# Shaping a minibinder against a bacterial acyl dehydratase

The binder covers a broad surface of a bacterial acyl dehydratase: an exposed β-strand edge, a neighbouring helix and the loops around them. All structures and binding effects described here are computed, and however plausible they seem, none has been measured.

Target: MVGKAGEPRTAATPISAARIQLFAAMVRDGNRSYWDAEFARQRWGGLLAPPALLMGWLVPPPWQPGGRPPTASLALRVPLPGTTFINAANVVEFLHPILEGDRLTAIEELVSVSPEKRTRLGAGHFVETLETYRRQDGAVVAMSRNTLFRFTPESLP

Starting binder, 89 residues: SLARYRRRLEARLFRLAVDGDTVTVAALFVRGTVYGDDDDDPFRLAASFPLSPDKLVVIVPETDDPDRPASSFRIFILAADGSLVSEQS

Backbone model:
Amino acid sequence: MVGKAGEPRTAATPISAARIQLFAAMVRDGNRSYWDAEFARQRWGGLLAPPALLMGWLVPPPWQPGGRPPTASLALRVPLPGTTFINAANVVEFLHPILEGDRLTAIEELVSVSPEKRTRLGAGHFVETLETYRRQDGAVVAMSRNTLFRFTPESLP
Amino acid sequence: SLARYRRRLEARLFRLAVDGDTVTVAALFVRGTVYGDDDDDPFRLAASFPLSPDKLVVIVPETDDPDRPASSFRIFILAADGSLVSEQS
Repeated sequence: MVGKAGEPRTAATPISAARIQLFAAMVRDGNRSYWDAEFARQRWGGLLAPPALLMGWLVPPPWQPGGRPPTASLALRVPLPGTTFINAANVVEFLHPILEGDRLTAIEELVSVSPEKRTRLGAGHFVETLETYRRQDGAVVAMSRNTLFRFTPESLP
Repeated sequence: SLARYRRRLEARLFRLAVDGDTVTVAALFVRGTVYGDDDDDPFRLAASFPLSPDKLVVIVPETDDPDRPASSFRIFILAADGSLVSEQS
């Protein structure tokens, strides 16, 4: 299973100023990169997609012509006994600014599955995936490395 | 002029528990390296994760110090179109 890549996923729409600014408003982030088109153009080359919303650009709409594409992570598809999970770590490296007008494609790869580990949460396995994000011209703009712990919980009070 | 661009966001050790619209985060949240000397750098905000096929959870730490773990968080659940489903802290 390690080294296996999932199917490419392409965002249903380009990144819009409306979605950028709706997110910024929701989290009360006044950064000029989201609100000042002239500043953002000079600083980044365009209105900046919020870095924290990276994964959100790939969430498909609840309905679309032709049906909704599947979205399940490879980390959850590894045949392991664990009945639950937590996110242990997530690191995103951004190589280029992601801008209004960009349309992203992502490919996920299974990087590693640990041997069984005993933790305070229970016995389980760490599962590491790498998701590579490309813009419309094929350039890699971001790489997201995620570590999930899949486990069977110990008894709780 | 060749621009060098490297930015990093990091979140560490957290658990998401979902009960309807309620999300509980039980984690130490550590933000990683931000390359640049601008206090307005947008790469200091937070992390997001898929909650379900059609929802995203965004976790915003309630601290101004990116070099220290946050002990409290604002949590937003967003729909696929980016609209707010729920907010908690």

Every change is to the binder, and each mutant is made from and compared with the best design so far.

## 1. L9M and A46W

Q: What follows from L9M in strand 1 plus A46W in a loop?

A: The mutant ranks about the same and is dropped. M9 keeps the backbone hydrogen bonding to target V92 but loses leucine's packing against target P51 and F94. W46, much larger than alanine, reaches those residues and A52, so the changes may offset each other.

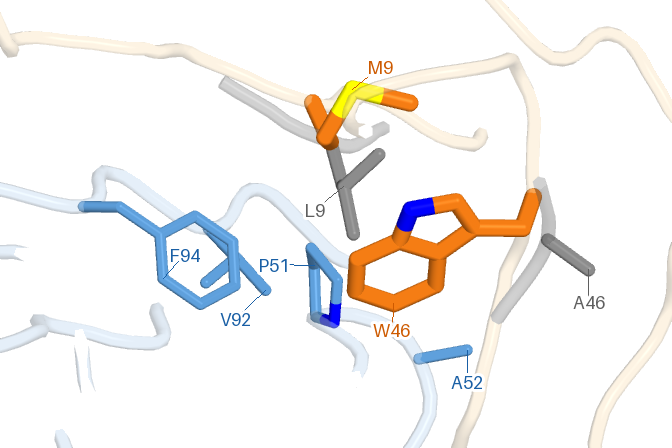
L9M and A46W beside target P51, A52, V92 and F94, with old side chains gray, new ones orange and target residues blue. The close-ups each come from a single predicted structure, whose polar contacts are dashed; some don't hold up in repeat predictions, and the text doesn't count them.

## 2. A11K

Q: How does A11K in strand 1 fare?

A: It is predicted to be harmless, with no gain, and is not kept. Lysine rests against target N90, but alanine's backbone hydrogen bonding to that residue disappears.

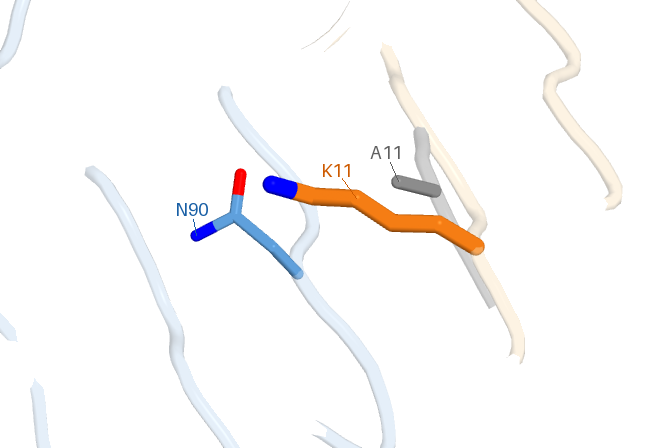
A11K beside target N90.

## 3. Y5M

Q: What does Y5M do in the N-terminal loop?

A: The ranking holds steady, so Y5 stays. Methionine loses target F94 but still meets W44, L95, H96 and P97, suggesting that a flexible hydrophobic chain can replace the ring.

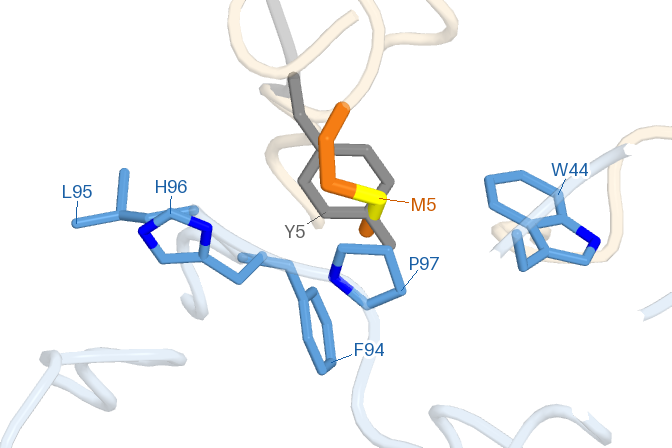
Y5M with target W44, F94, L95, H96 and P97.

## 4. L13I

Q: What is the effect of L13I in strand 1?

A: The score hardly moves, and leucine remains. Both isomers pair with the backbone of target A88. Isoleucine also touches target N87, but binder F14 lets go of it.

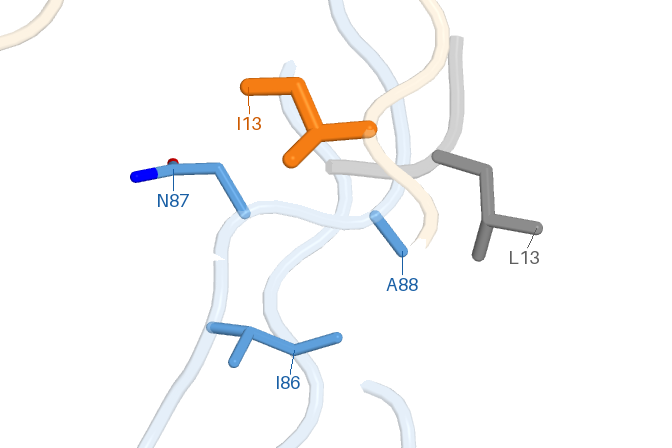
L13I near target I86, N87 and A88.

## 5. D54E

Q: How does the loop change D54E rank?

A: It ranks level and is set aside. Aspartate only grazes target V59 and R68. The longer glutamate leans on R68, but no salt bridge appears despite their opposite charges.

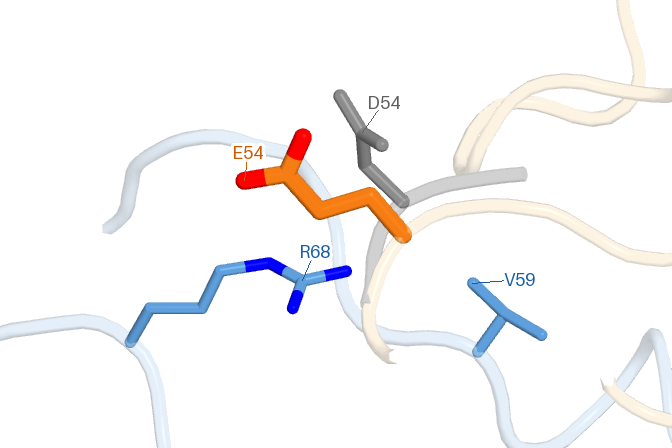
D54E near target V59 and R68.

## 6. D40P and A80S

Q: What happens with the loop changes D40P and A80S?

A: The modelled interface improves, and both are carried forward. P40 loses aspartate's backbone hydrogen bond to target N31, but binder D41 makes one instead, and binder F43 settles against target N31 and Y34. S80 keeps the backbone bond to target R19, trades contact with P61 for V59, and hydrogen-bonds to the backbone of P60. Proline may stiffen its loop while serine supplies a hydroxyl, but neither can be credited alone.

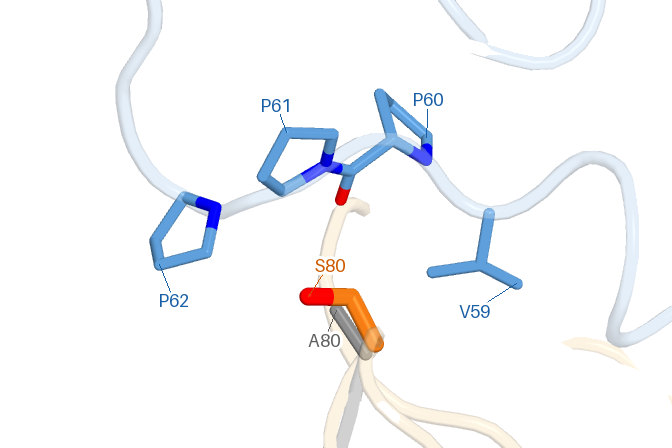
A80S with target V59, P60, P61 and P62.

## 7. R12V

Q: How does R12V in strand 1 compare?

A: It comes out about even and is not adopted. Arginine lies against target A89, whereas the shorter valine merely brushes A88. The lost contact seems to matter little.

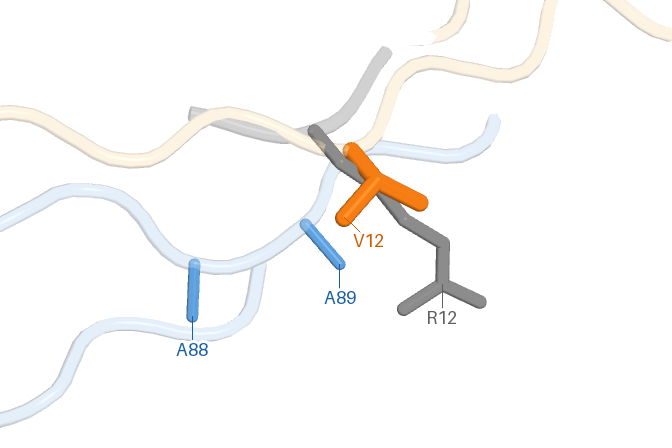
R12V near target A88 and A89.

## 8. L9Y and R15N

Q: What comes of L9Y in strand 1 with R15N in the following loop?

A: The pair is neutral by the score, and neither is kept. Y9 preserves backbone pairing with target V92 and adds packing against P51 and A52, so a ring evidently fits. Binder residue 15 only skims the target near L121, whether arginine or asparagine.

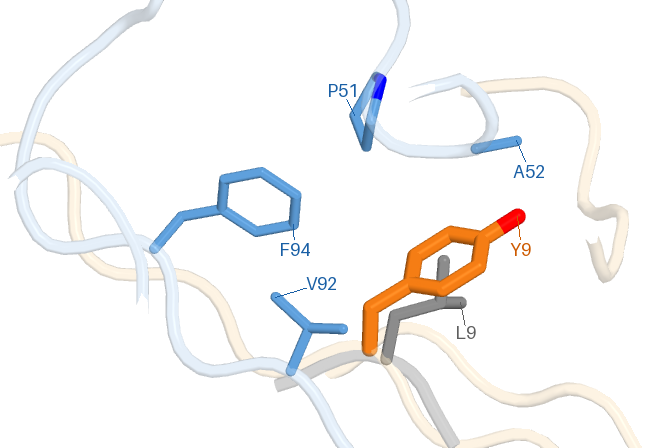
L9Y with target P51, A52, V92 and F94.

## 9. Y5L and Y35L

Q: How do the loop changes Y5L and Y35L turn out?

A: The modelled interface deteriorates sharply, and both tyrosines stay. Y35 nestles among target W44, L48, P51, F94 and P97, while L35 makes no lasting contact. Binder D41 and F43 also lose hold of target N31. Position 5 touches target W44 either way, so removing the ring at 35 is the likelier cause, though it is not tested alone.

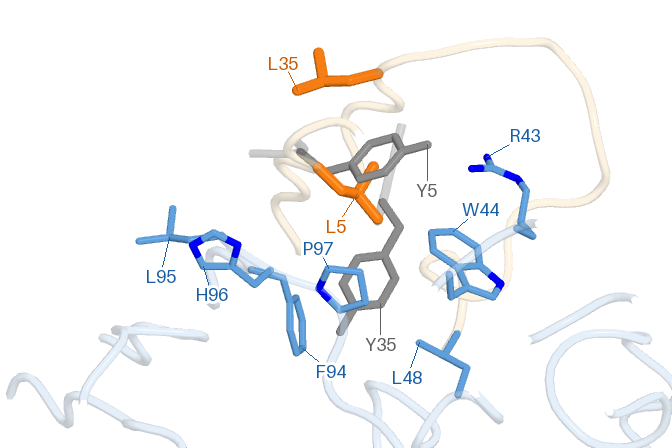
Y5L and Y35L with target R43, W44, L48, F94, L95, H96 and P97.

## 10. L13I

Q: What does L13I do now that P40 and S80 are present?

A: The ranking is essentially unchanged, and L13 stays. Here leucine contacts target N87, while isoleucine only grazes N87 and A88. The position seems indifferent to branching.

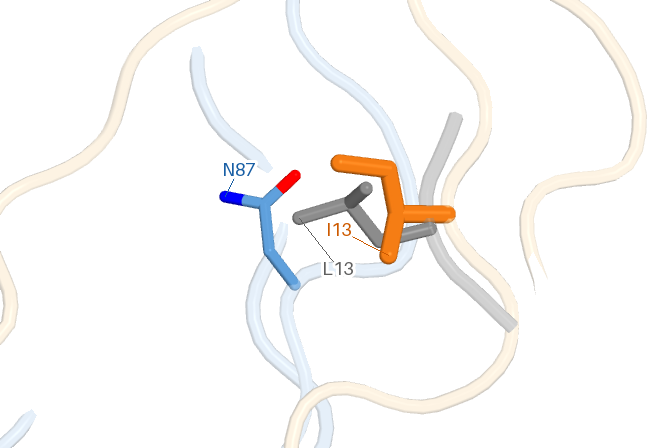
L13I beside target N87.

## 11. V60M

Q: How does V60M in strand 5 perform?

A: Predicted to be harmless but no help, it is discarded. Both side chains meet target V27, which binder F76 now touches too. Valine appears large enough for this hydrophobic spot.

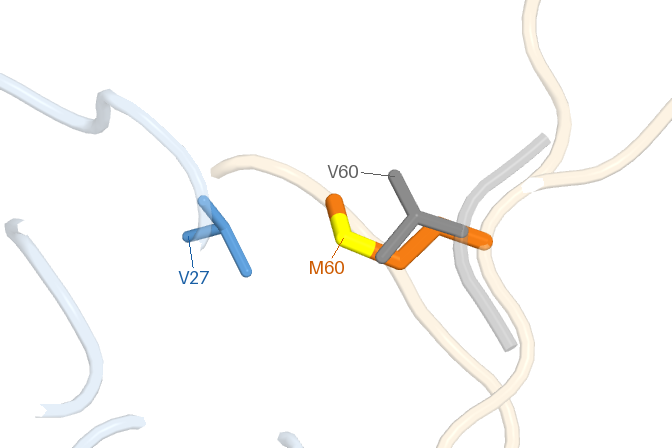
V60M beside target V27.

## 12. R7Y

Q: What is the result of R7Y in strand 1?

A: This mutant is superior by the score and becomes the best design so far. Tyrosine retains backbone pairing with target F94 and adds side-chain packing against F94 and P51, a nonpolar patch that probably suits a ring better than a charge. Binder L2 and A3 also gain contacts with target G45 and R43 respectively, although binder R6 loses its salt bridge to target E93.

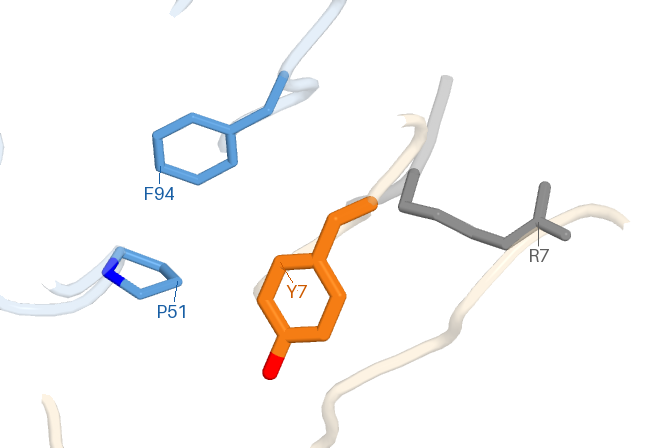
R7Y with target P51 and F94.

## 13. V58R

Q: Where does V58R in strand 5 leave the design?

A: It ranks far worse and is rejected. Valine sits against F23 on the target's helix. With arginine, the binder cannot be placed reliably, so its new contacts are unknown. A long, charged chain plausibly fits poorly against this hydrophobic surface.

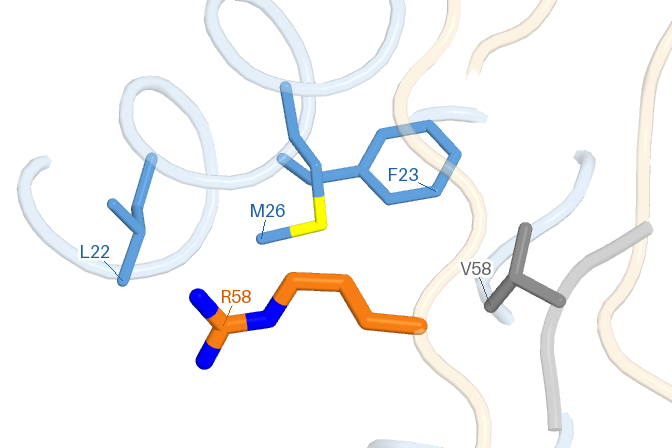
V58R, overlaid on the earlier design's pose, near target L22, F23 and M26.

## 14. D39S

Q: What does the loop change D39S bring?

A: The score is much the same, so D39 remains. Aspartate hardly reaches target R43, whereas S39 makes a backbone hydrogen bond to it, and binder P40 meets target W44. These additions bring no predicted benefit.

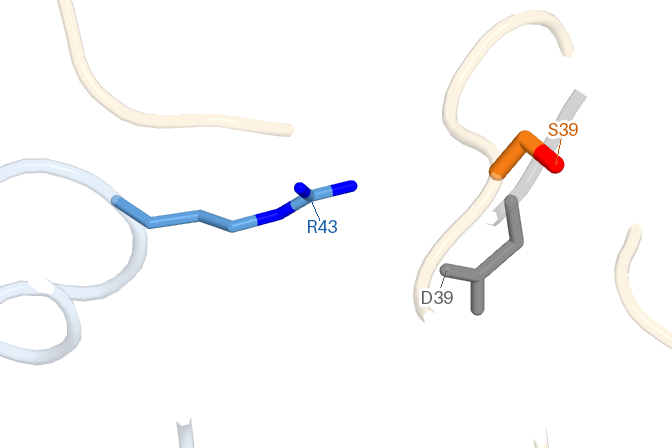
D39S beside target R43.

## 15. F14R

Q: How does F14R in strand 1 rank?

A: It ranks better and is carried forward. Neither side chain contacts the target consistently, so local contacts do not explain the gain. Binder D41 does acquire a salt bridge to target R32, and any effect of the arginine is presumably indirect.

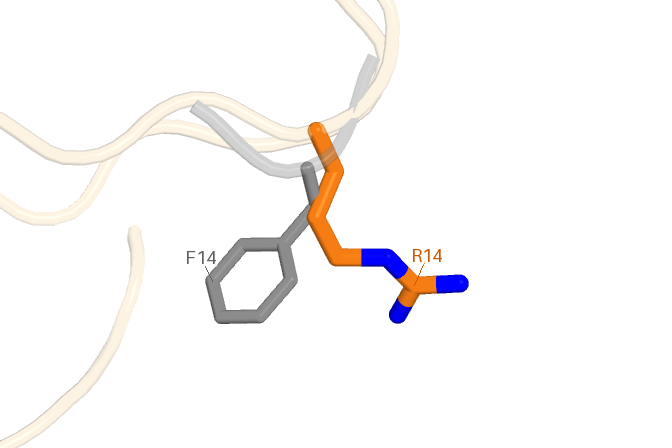
F14R, with no target residue close enough to draw.

## 16. L9A and G82A

Q: What happens with L9A in strand 1 and G82A in a loop?

A: The mutant is markedly inferior by the score and is dropped. A9 still pairs with target V92 but loses leucine's packing against P51 and A52. Binder L2 and A3 also lose contacts around target R43 to G45. Position 82 stays marginal, near target R19 and M26. Alanine may leave a gap at 9, or it may strain the loop at 82; the paired changes cannot separate these explanations.

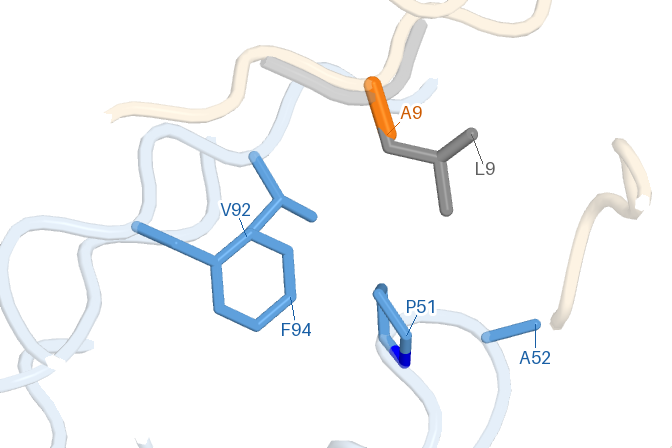
L9A with target P51, A52, V92 and F94.

## 17. S1G

Q: What does S1G do at the N-terminus?

A: The rank barely shifts, and serine stays. Its faint touch on target Q42 disappears, as does the salt bridge from binder D41 to target R32, suggesting that neither is essential.

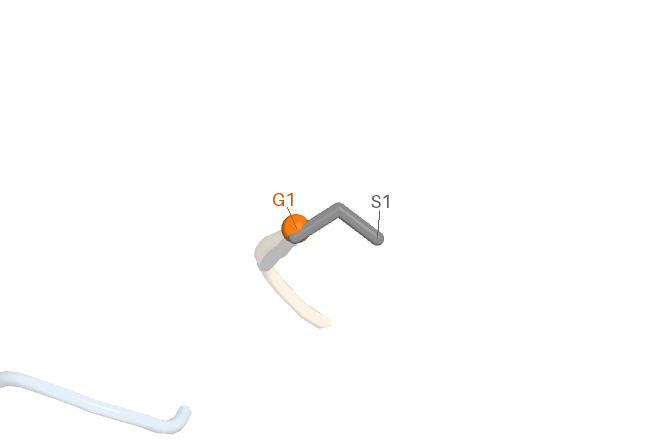
S1G, with no target residue close enough to draw.

## 18. T63D

Q: How does the loop change T63D compare?

A: It makes no real difference to the score and is not kept. Neither residue holds a contact with the target, which probably explains why the added charge is tolerated.

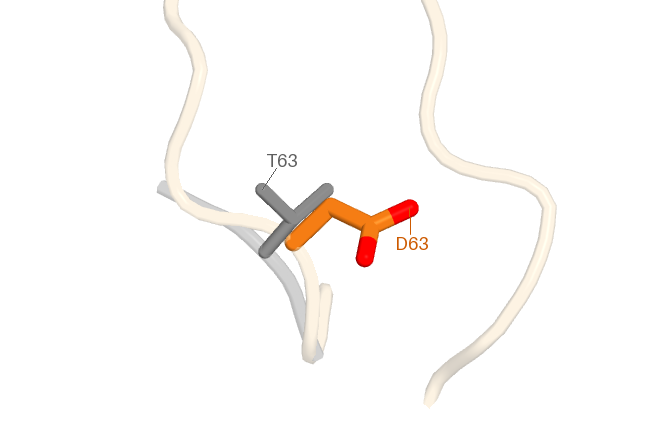
T63D, with no target residue close enough to draw.

## What this target wants from a binder

The best design overall carries R7Y, F14R, D40P and A80S. It ranks far better than the start, with a confidently predicted interface.

Final binder: SLARYRYRLEARLRRLAVDGDTVTVAALFVRGTVYGDDDPDPFRLAASFPLSPDKLVVIVPETDDPDRPASSFRIFILASDGSLVSEQS

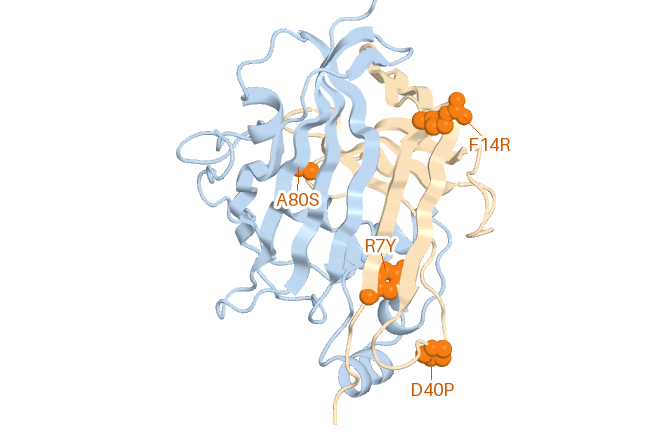
The whole final complex, with the target pale blue, the binder pale orange and side chains that differ from the start as orange spheres.

The predictions favor a binder strand that extends the target's sheet, with binder positions 7, 9, 11 and 13 pairing with target F94, V92, N90 and A88. They also favor aromatic and hydrophobic cover around target W44, L48, P51 and F94: tyrosine at binder 7, probably tyrosine at 35, phenylalanine at 43, and a sizeable side chain at 5 and 9.

Against the target's helix, the model keeps nonpolar side chains, with binder V58 on F23, V60 on V27, and F76, L78 and L84 on M26. At the rim, it favors binder P40 and S80 as a pair, and arginine over phenylalanine at 14 for reasons that remain unclear. Binder positions 1, 12, 13, 39, 54 and 63 tolerate the changes tried.

The predictions argue against arginine at binder 58, and against the combinations Y5L with Y35L and L9A with G82A, both of which strip packing from the patch around target P51.